# Side-chain replacements in a minibinder for an ABM domain-containing protein

The target is an ABM domain-containing protein from Alphaproteobacteria.

Target sequence: MKTLLLFTLINLSGAGAAFAETCGTVKDDTATTAEIVEFRLVDGATQEQFLASAQATTEYLCETDGFVRRSLSRDETGLWTDYVEWTSAELAKTAAEAAMQREDMMPFMMAIDPETISLRYADISTIE

Starting binder sequence: SEKEKMLKELRPTMKEFLAIERESKRIVANPKSSEKEKAEALEAVLILRLILYKMRIYDQINS

All structures and binding effects here are computed predictions, not experimental measurements.

## I61A

In the binder's second helix, I61 packs against target K93 and hydrogen-bonds to it through the backbone. What happens with alanine?

The replacement is predicted to weaken binding greatly and is dropped. No reliable pose emerges, so lost packing is only a possible explanation.

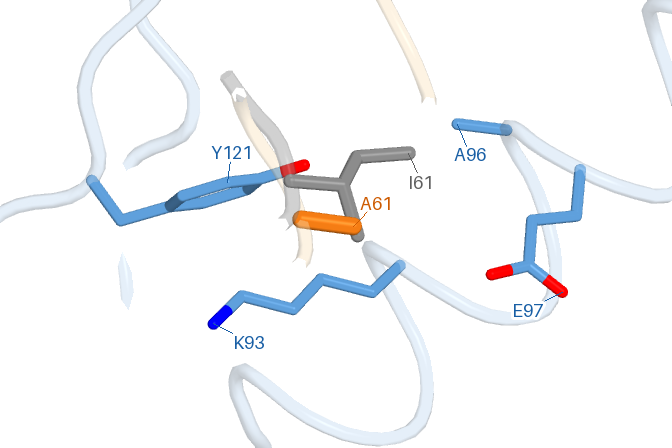
I61A overlaid on the parent's pose near target K93, A96, E97 and Y121, with the old side chain gray, the new orange and the target blue. Throughout, dashed lines are the polar contacts of just the one model drawn; the text counts only contacts that most of the models share.

## Y53H

Binder Y53, in the second helix, lies against target M100, M109, I112 and I117. Can histidine stand in?

Predicted binding weakens sharply, so tyrosine stays. The candidate's placement is uncertain, but a smaller, more polar ring probably suits this hydrophobic patch poorly.

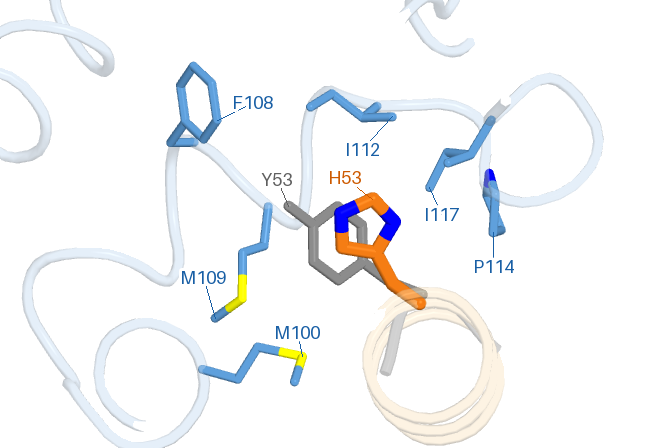
Y53H overlaid on the parent's pose near target M100, M109, I112 and I117.

## R49N and R56S

On the second helix, binder R49 touches target V42, M110 and P114, while binder R56 touches target E115 and I117. What do shorter, neutral residues do?

Together they are predicted to strengthen binding greatly, and this candidate becomes the parent sequence. N49 hydrogen-bonds to the target backbone at M110 and I112, while S56 only grazes the target. Binder R22 gains a salt bridge to target E115, and binder Y53 loses target M100. New polar contacts or reduced crowding may help, but neither replacement is tested alone.

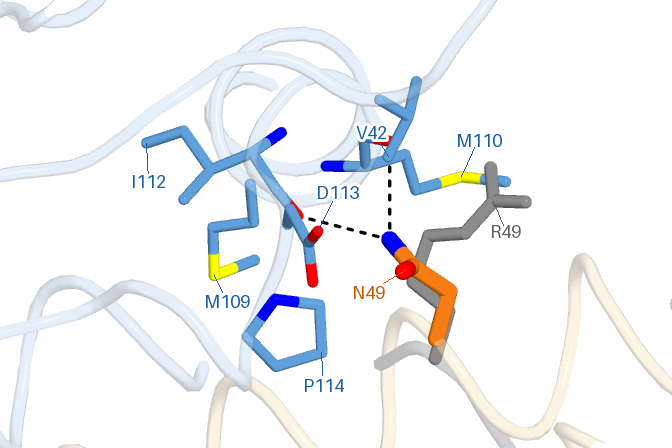
R49N beside target M110, I112 and P114.

## E21F

In the first helix, binder E21 sits near the like-charged target E115. How does phenylalanine fare?

It is predicted to strengthen binding and joins the parent sequence. F21 packs against target P114 and E115; binder R22 now packs against E115 too, and binder K25 forms a salt bridge with it. Exchanging repulsion for nonpolar contact is the likely benefit.

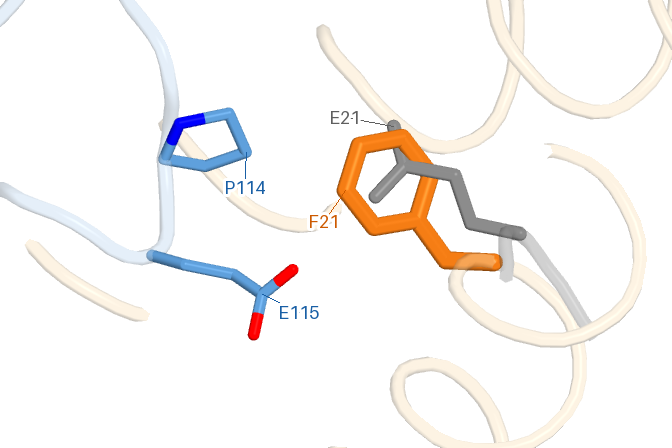
E21F beside target P114 and E115.

## P12A

Binder P12, in the first helix, has no lasting target contact. Does alanine make a difference?

The model predicts stronger binding, and A12 is carried forward. It makes no lasting contact either. Proline disrupts helical hydrogen bonding, so alanine may steady the helix.

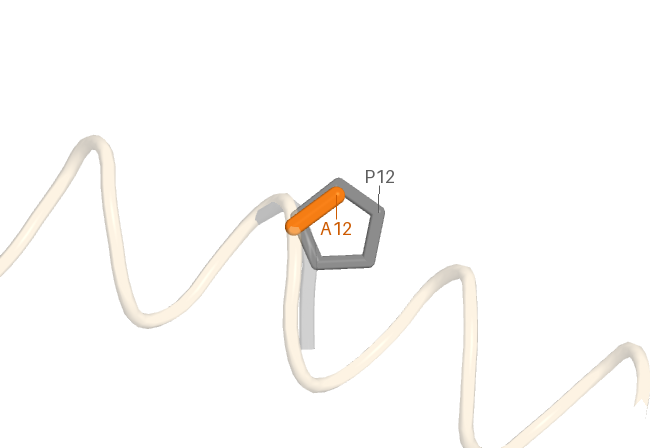
P12A, with no target residue close enough to draw.

## Y58F

Binder Y58, in the second helix, only brushes target E97 and M100. What if it loses its hydroxyl?

Predicted binding is essentially unchanged, and the parent sequence stands. F58 brushes the same residues, suggesting that the hydroxyl contributes little.

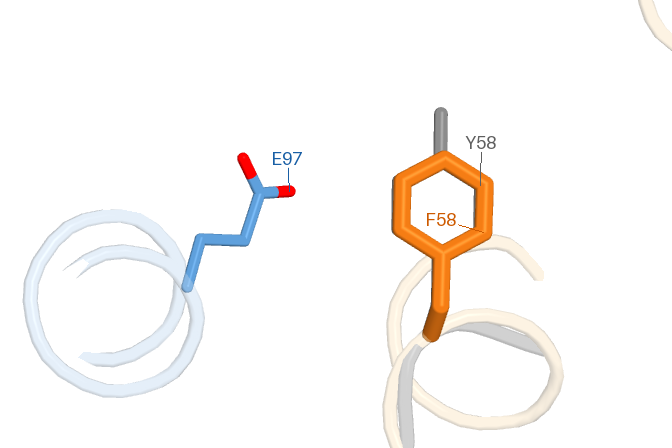
Y58F beside target E97.

## R22K and Q60M

Binder R22 forms a salt bridge with target E115. Binder Q60, in the second helix, hydrogen-bonds to the target's strand region at the I117 and L119 backbone. How do lysine and methionine compare?

The pair leaves predicted binding about level and is not kept. K22 preserves the bridge, while M60 packs against target I117, S118 and L119, perhaps offsetting the lost hydrogen bonds.

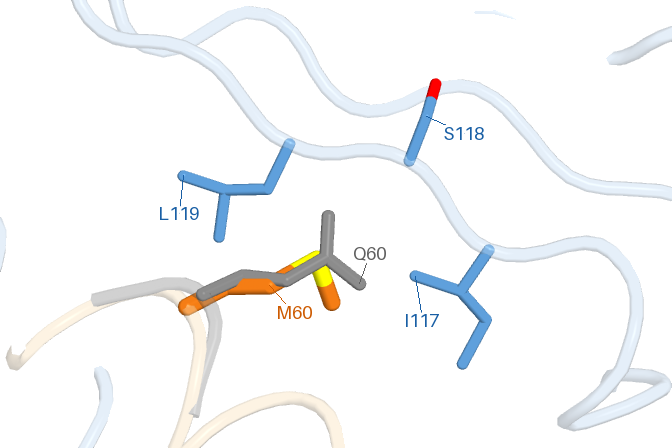
Q60M beside target I117, S118 and L119.

## L46V

Binder L46, in the second helix, rests on target M110. What does the shorter valine do?

Little changes in predicted binding, so leucine remains. V46 still reaches M110, which apparently suffices, although binder L50 loses contact with target M106.

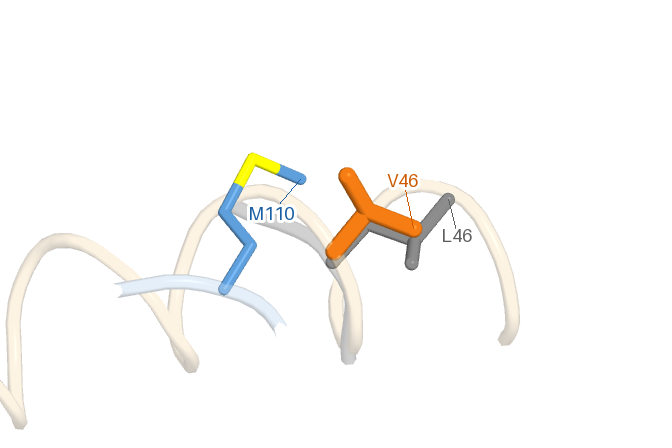
L46V beside target M110.

## R22N and Q60T

Binder R22 pairs with target E115, and binder Q60 bonds to the target backbone at I117 and L119. What follows from shortening both?

This candidate is predicted to weaken binding and is set aside. N22 offers E115 a hydrogen bond in place of the salt bridge, and T60 touches L119 without the backbone bonds. Either loss could be responsible.

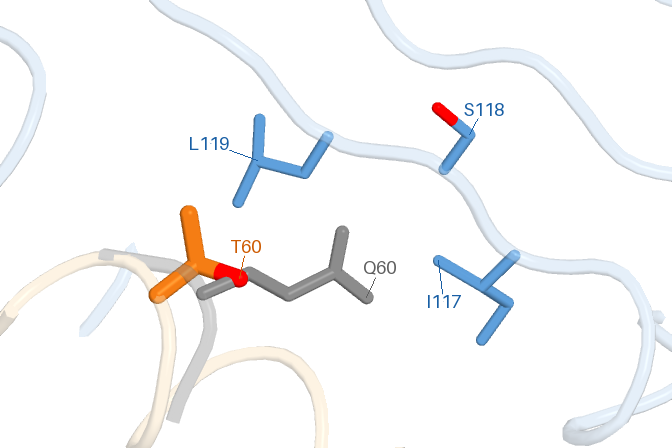
Q60T beside target I117, S118 and L119.

## F21Y and Y58F

Binder F21 covers target P114 and E115, while binder Y58 skims target E97 and M100. What if the two ring types trade places?

No clear change in binding is predicted, and neither is adopted. Y21 keeps the same partners, suggesting that either ring serves. F58 skims only E97, and binder N49 loses its bond to target I112.

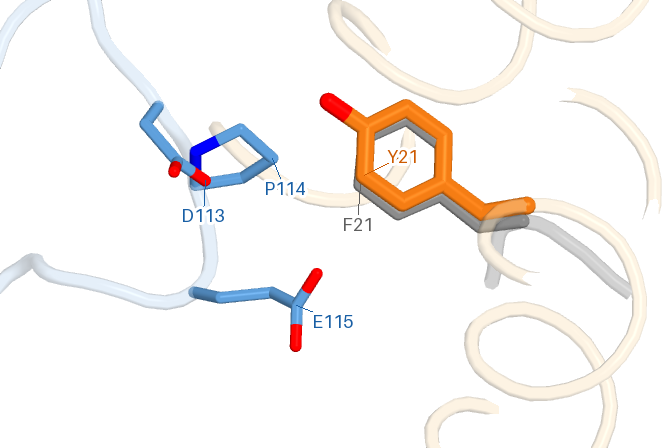
F21Y beside target D113, P114 and E115.

## K25R

Binder K25, in the first helix, forms a salt bridge with target E115. How does arginine compare?

Predicted binding holds steady, and lysine stays. R25 bridges to both target D113 and E115, but the extra pairing may add little where water competes for the charges.

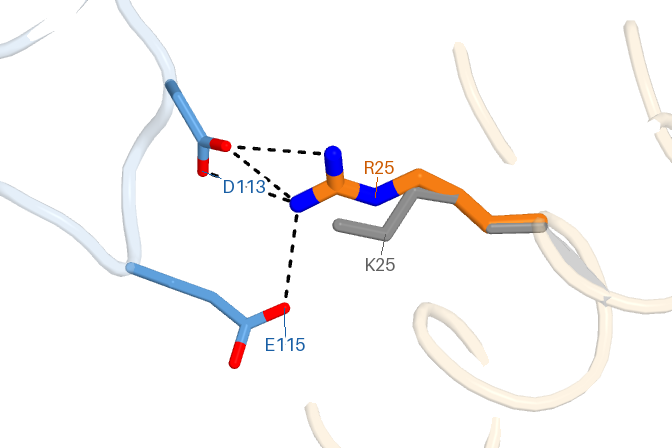
K25R beside target D113 and E115.

## N49R

Binder N49 hydrogen-bonds to the target backbone at M110 and I112 and touches target P114. What does restoring arginine do?

Binding is predicted to stay much the same, so N49 remains. R49 keeps the M110 bond and packs against target V42, M110 and P114. This hints that R56S mattered in the earlier pair, though the binder has since changed elsewhere.

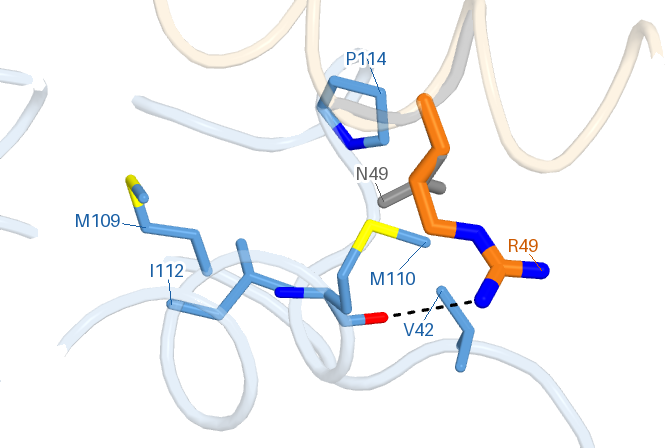
N49R beside target V42, M110, I112 and P114.

## L46W

Binder L46 contacts target M110. What about the much larger tryptophan?

The candidate matches the parent sequence in predicted binding and is not retained. W46 hardly meets M110. Together with the valine result, this suggests a permissive position at the interface's edge.

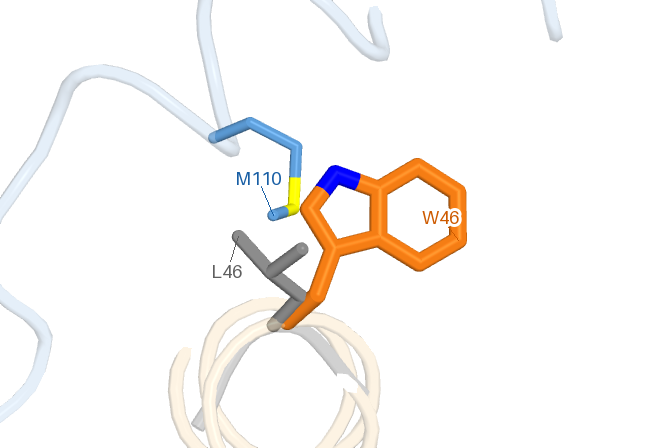
L46W beside target M110.

## K25S and I57Y

Binder K25 pairs with target E115, and binder I57, in the second helix, packs against target M100, I117 and L119. How do serine and tyrosine fare?

They are predicted to weaken binding substantially, and both are discarded. S25 has no lasting contact. Y57 reaches target E35, V37 and A96 but leaves I117, while binder N49 loses its bond to target M110 and its packing on P114. The lost bridge, a ring that shifts the helix, or both could be the cause.

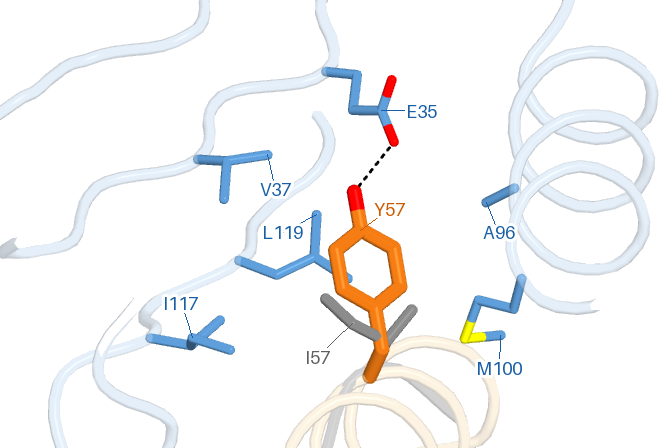
I57Y among target E35, V37, A96, M100, I117 and L119.

## L52A

Binder L52, in the second helix, packs against target P114. What happens when it is trimmed to alanine?

A large weakening of binding is predicted, so leucine stays. A52 still touches P114, so the contacts do not explain the drop. Leucine may fill the space better or support the binder's fold.

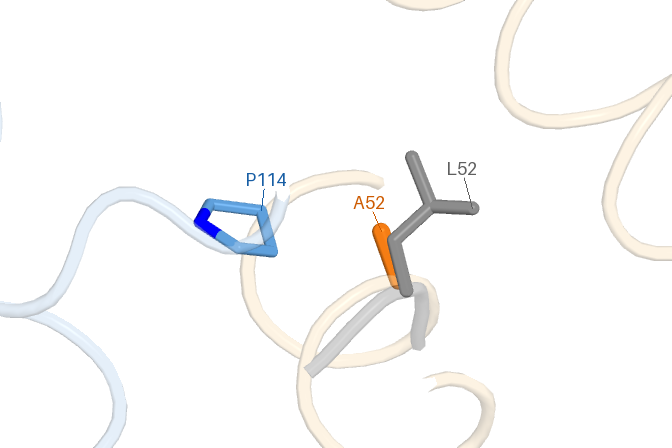
L52A beside target P114.

## L18T

Binder L18, in the first helix, leans on target E115. What does threonine change?

Predicted binding is about the same, and the parent sequence is retained. T18 only grazes E115, suggesting that this packing is dispensable.

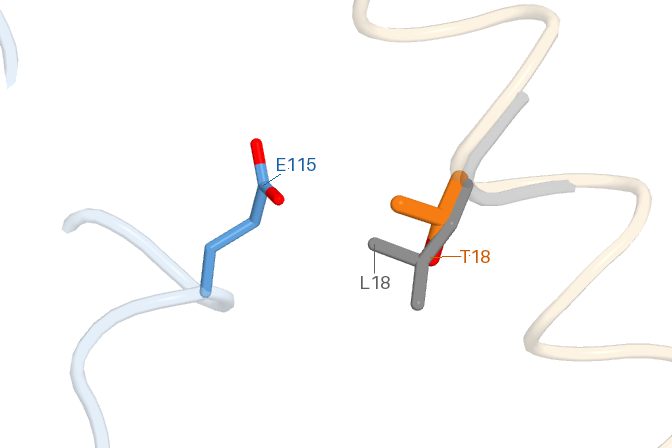
L18T beside target E115.

## I61A in the current parent sequence

Binder I61 still packs against target K93 and bonds to it through the backbone. What does alanine do in this setting?

This time predicted binding is essentially unaffected, and I61 is left in place. A61 keeps the backbone bond but loses the packing. The replacements adopted since the start may have made the interface less dependent on this side chain.

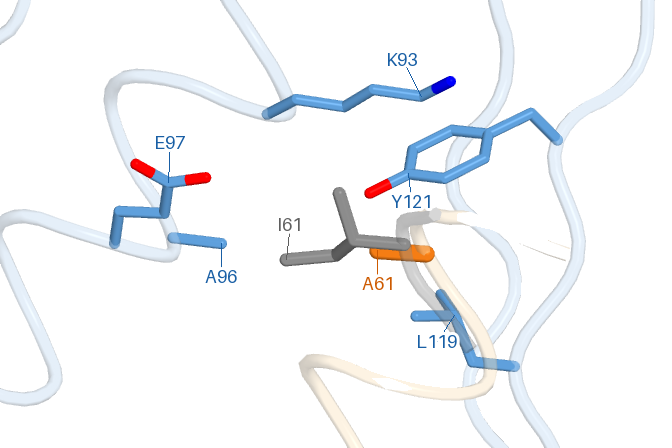
I61A beside target K93, A96, E97, L119 and Y121.

## I61V

Can valine take over binder I61's packing and backbone bond with target K93?

The prediction shows comparable binding, and the parent sequence stands. V61 keeps the packing without the bond, while binder N62 gains a hydrogen bond to target E97. Neither K93 contact seems essential by itself here.

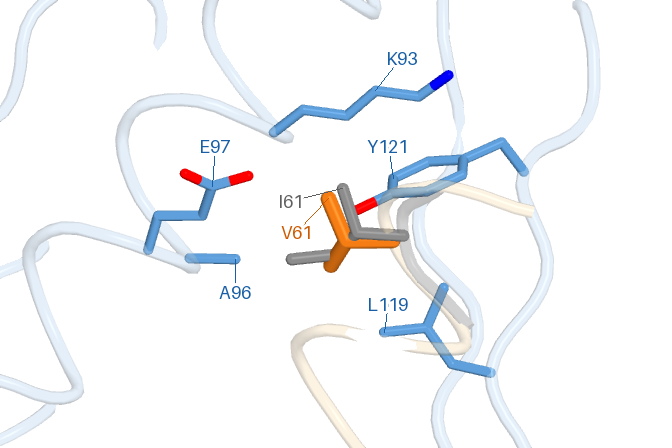
I61V beside target K93, A96, E97, L119 and Y121.

## What this target wants from a binder

The best design carries P12A, E21F, R49N and R56S, and is predicted to bind much more strongly than the start, with a confidently modelled interface.

Final binder sequence: SEKEKMLKELRATMKEFLAIFRESKRIVANPKSSEKEKAEALEAVLILNLILYKMSIYDQINS

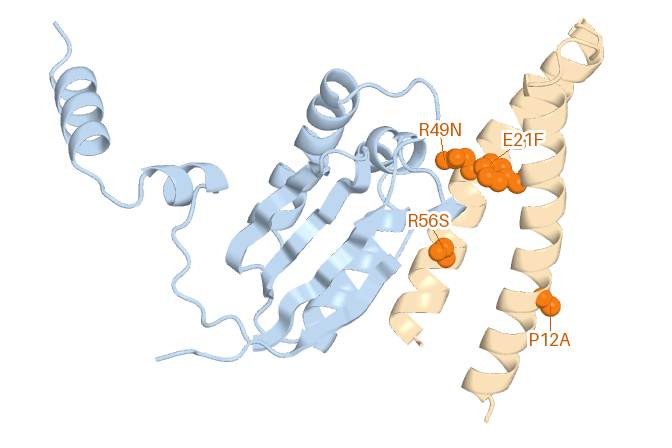
The final complex, with the target pale blue, the binder pale orange and the changed side chains as orange spheres.

The predictions favor a hydrophobic face on the binder's second helix: L50, Y53 and I57 against the target patch of M100, M109, M110 and I117, with L52 on target P114. Around it, binder N49, K54 and Q60 hydrogen-bond to the target backbone, although arginine also serves at 49 and methionine at 60 is tolerated alongside R22K. A small residue at 56 accompanies the largest predicted gain.

On the first helix, they favor an aromatic ring at 21, positive charges at 22 and 25 facing target E115, and alanine over proline at 12. Binder positions 18, 46 and 58 tolerate the changes tried, as does 61 once the other replacements are present.

The predictions argue against an acid at 21, histidine at 53, alanine at 52, and the pairs R22N with Q60T and K25S with I57Y.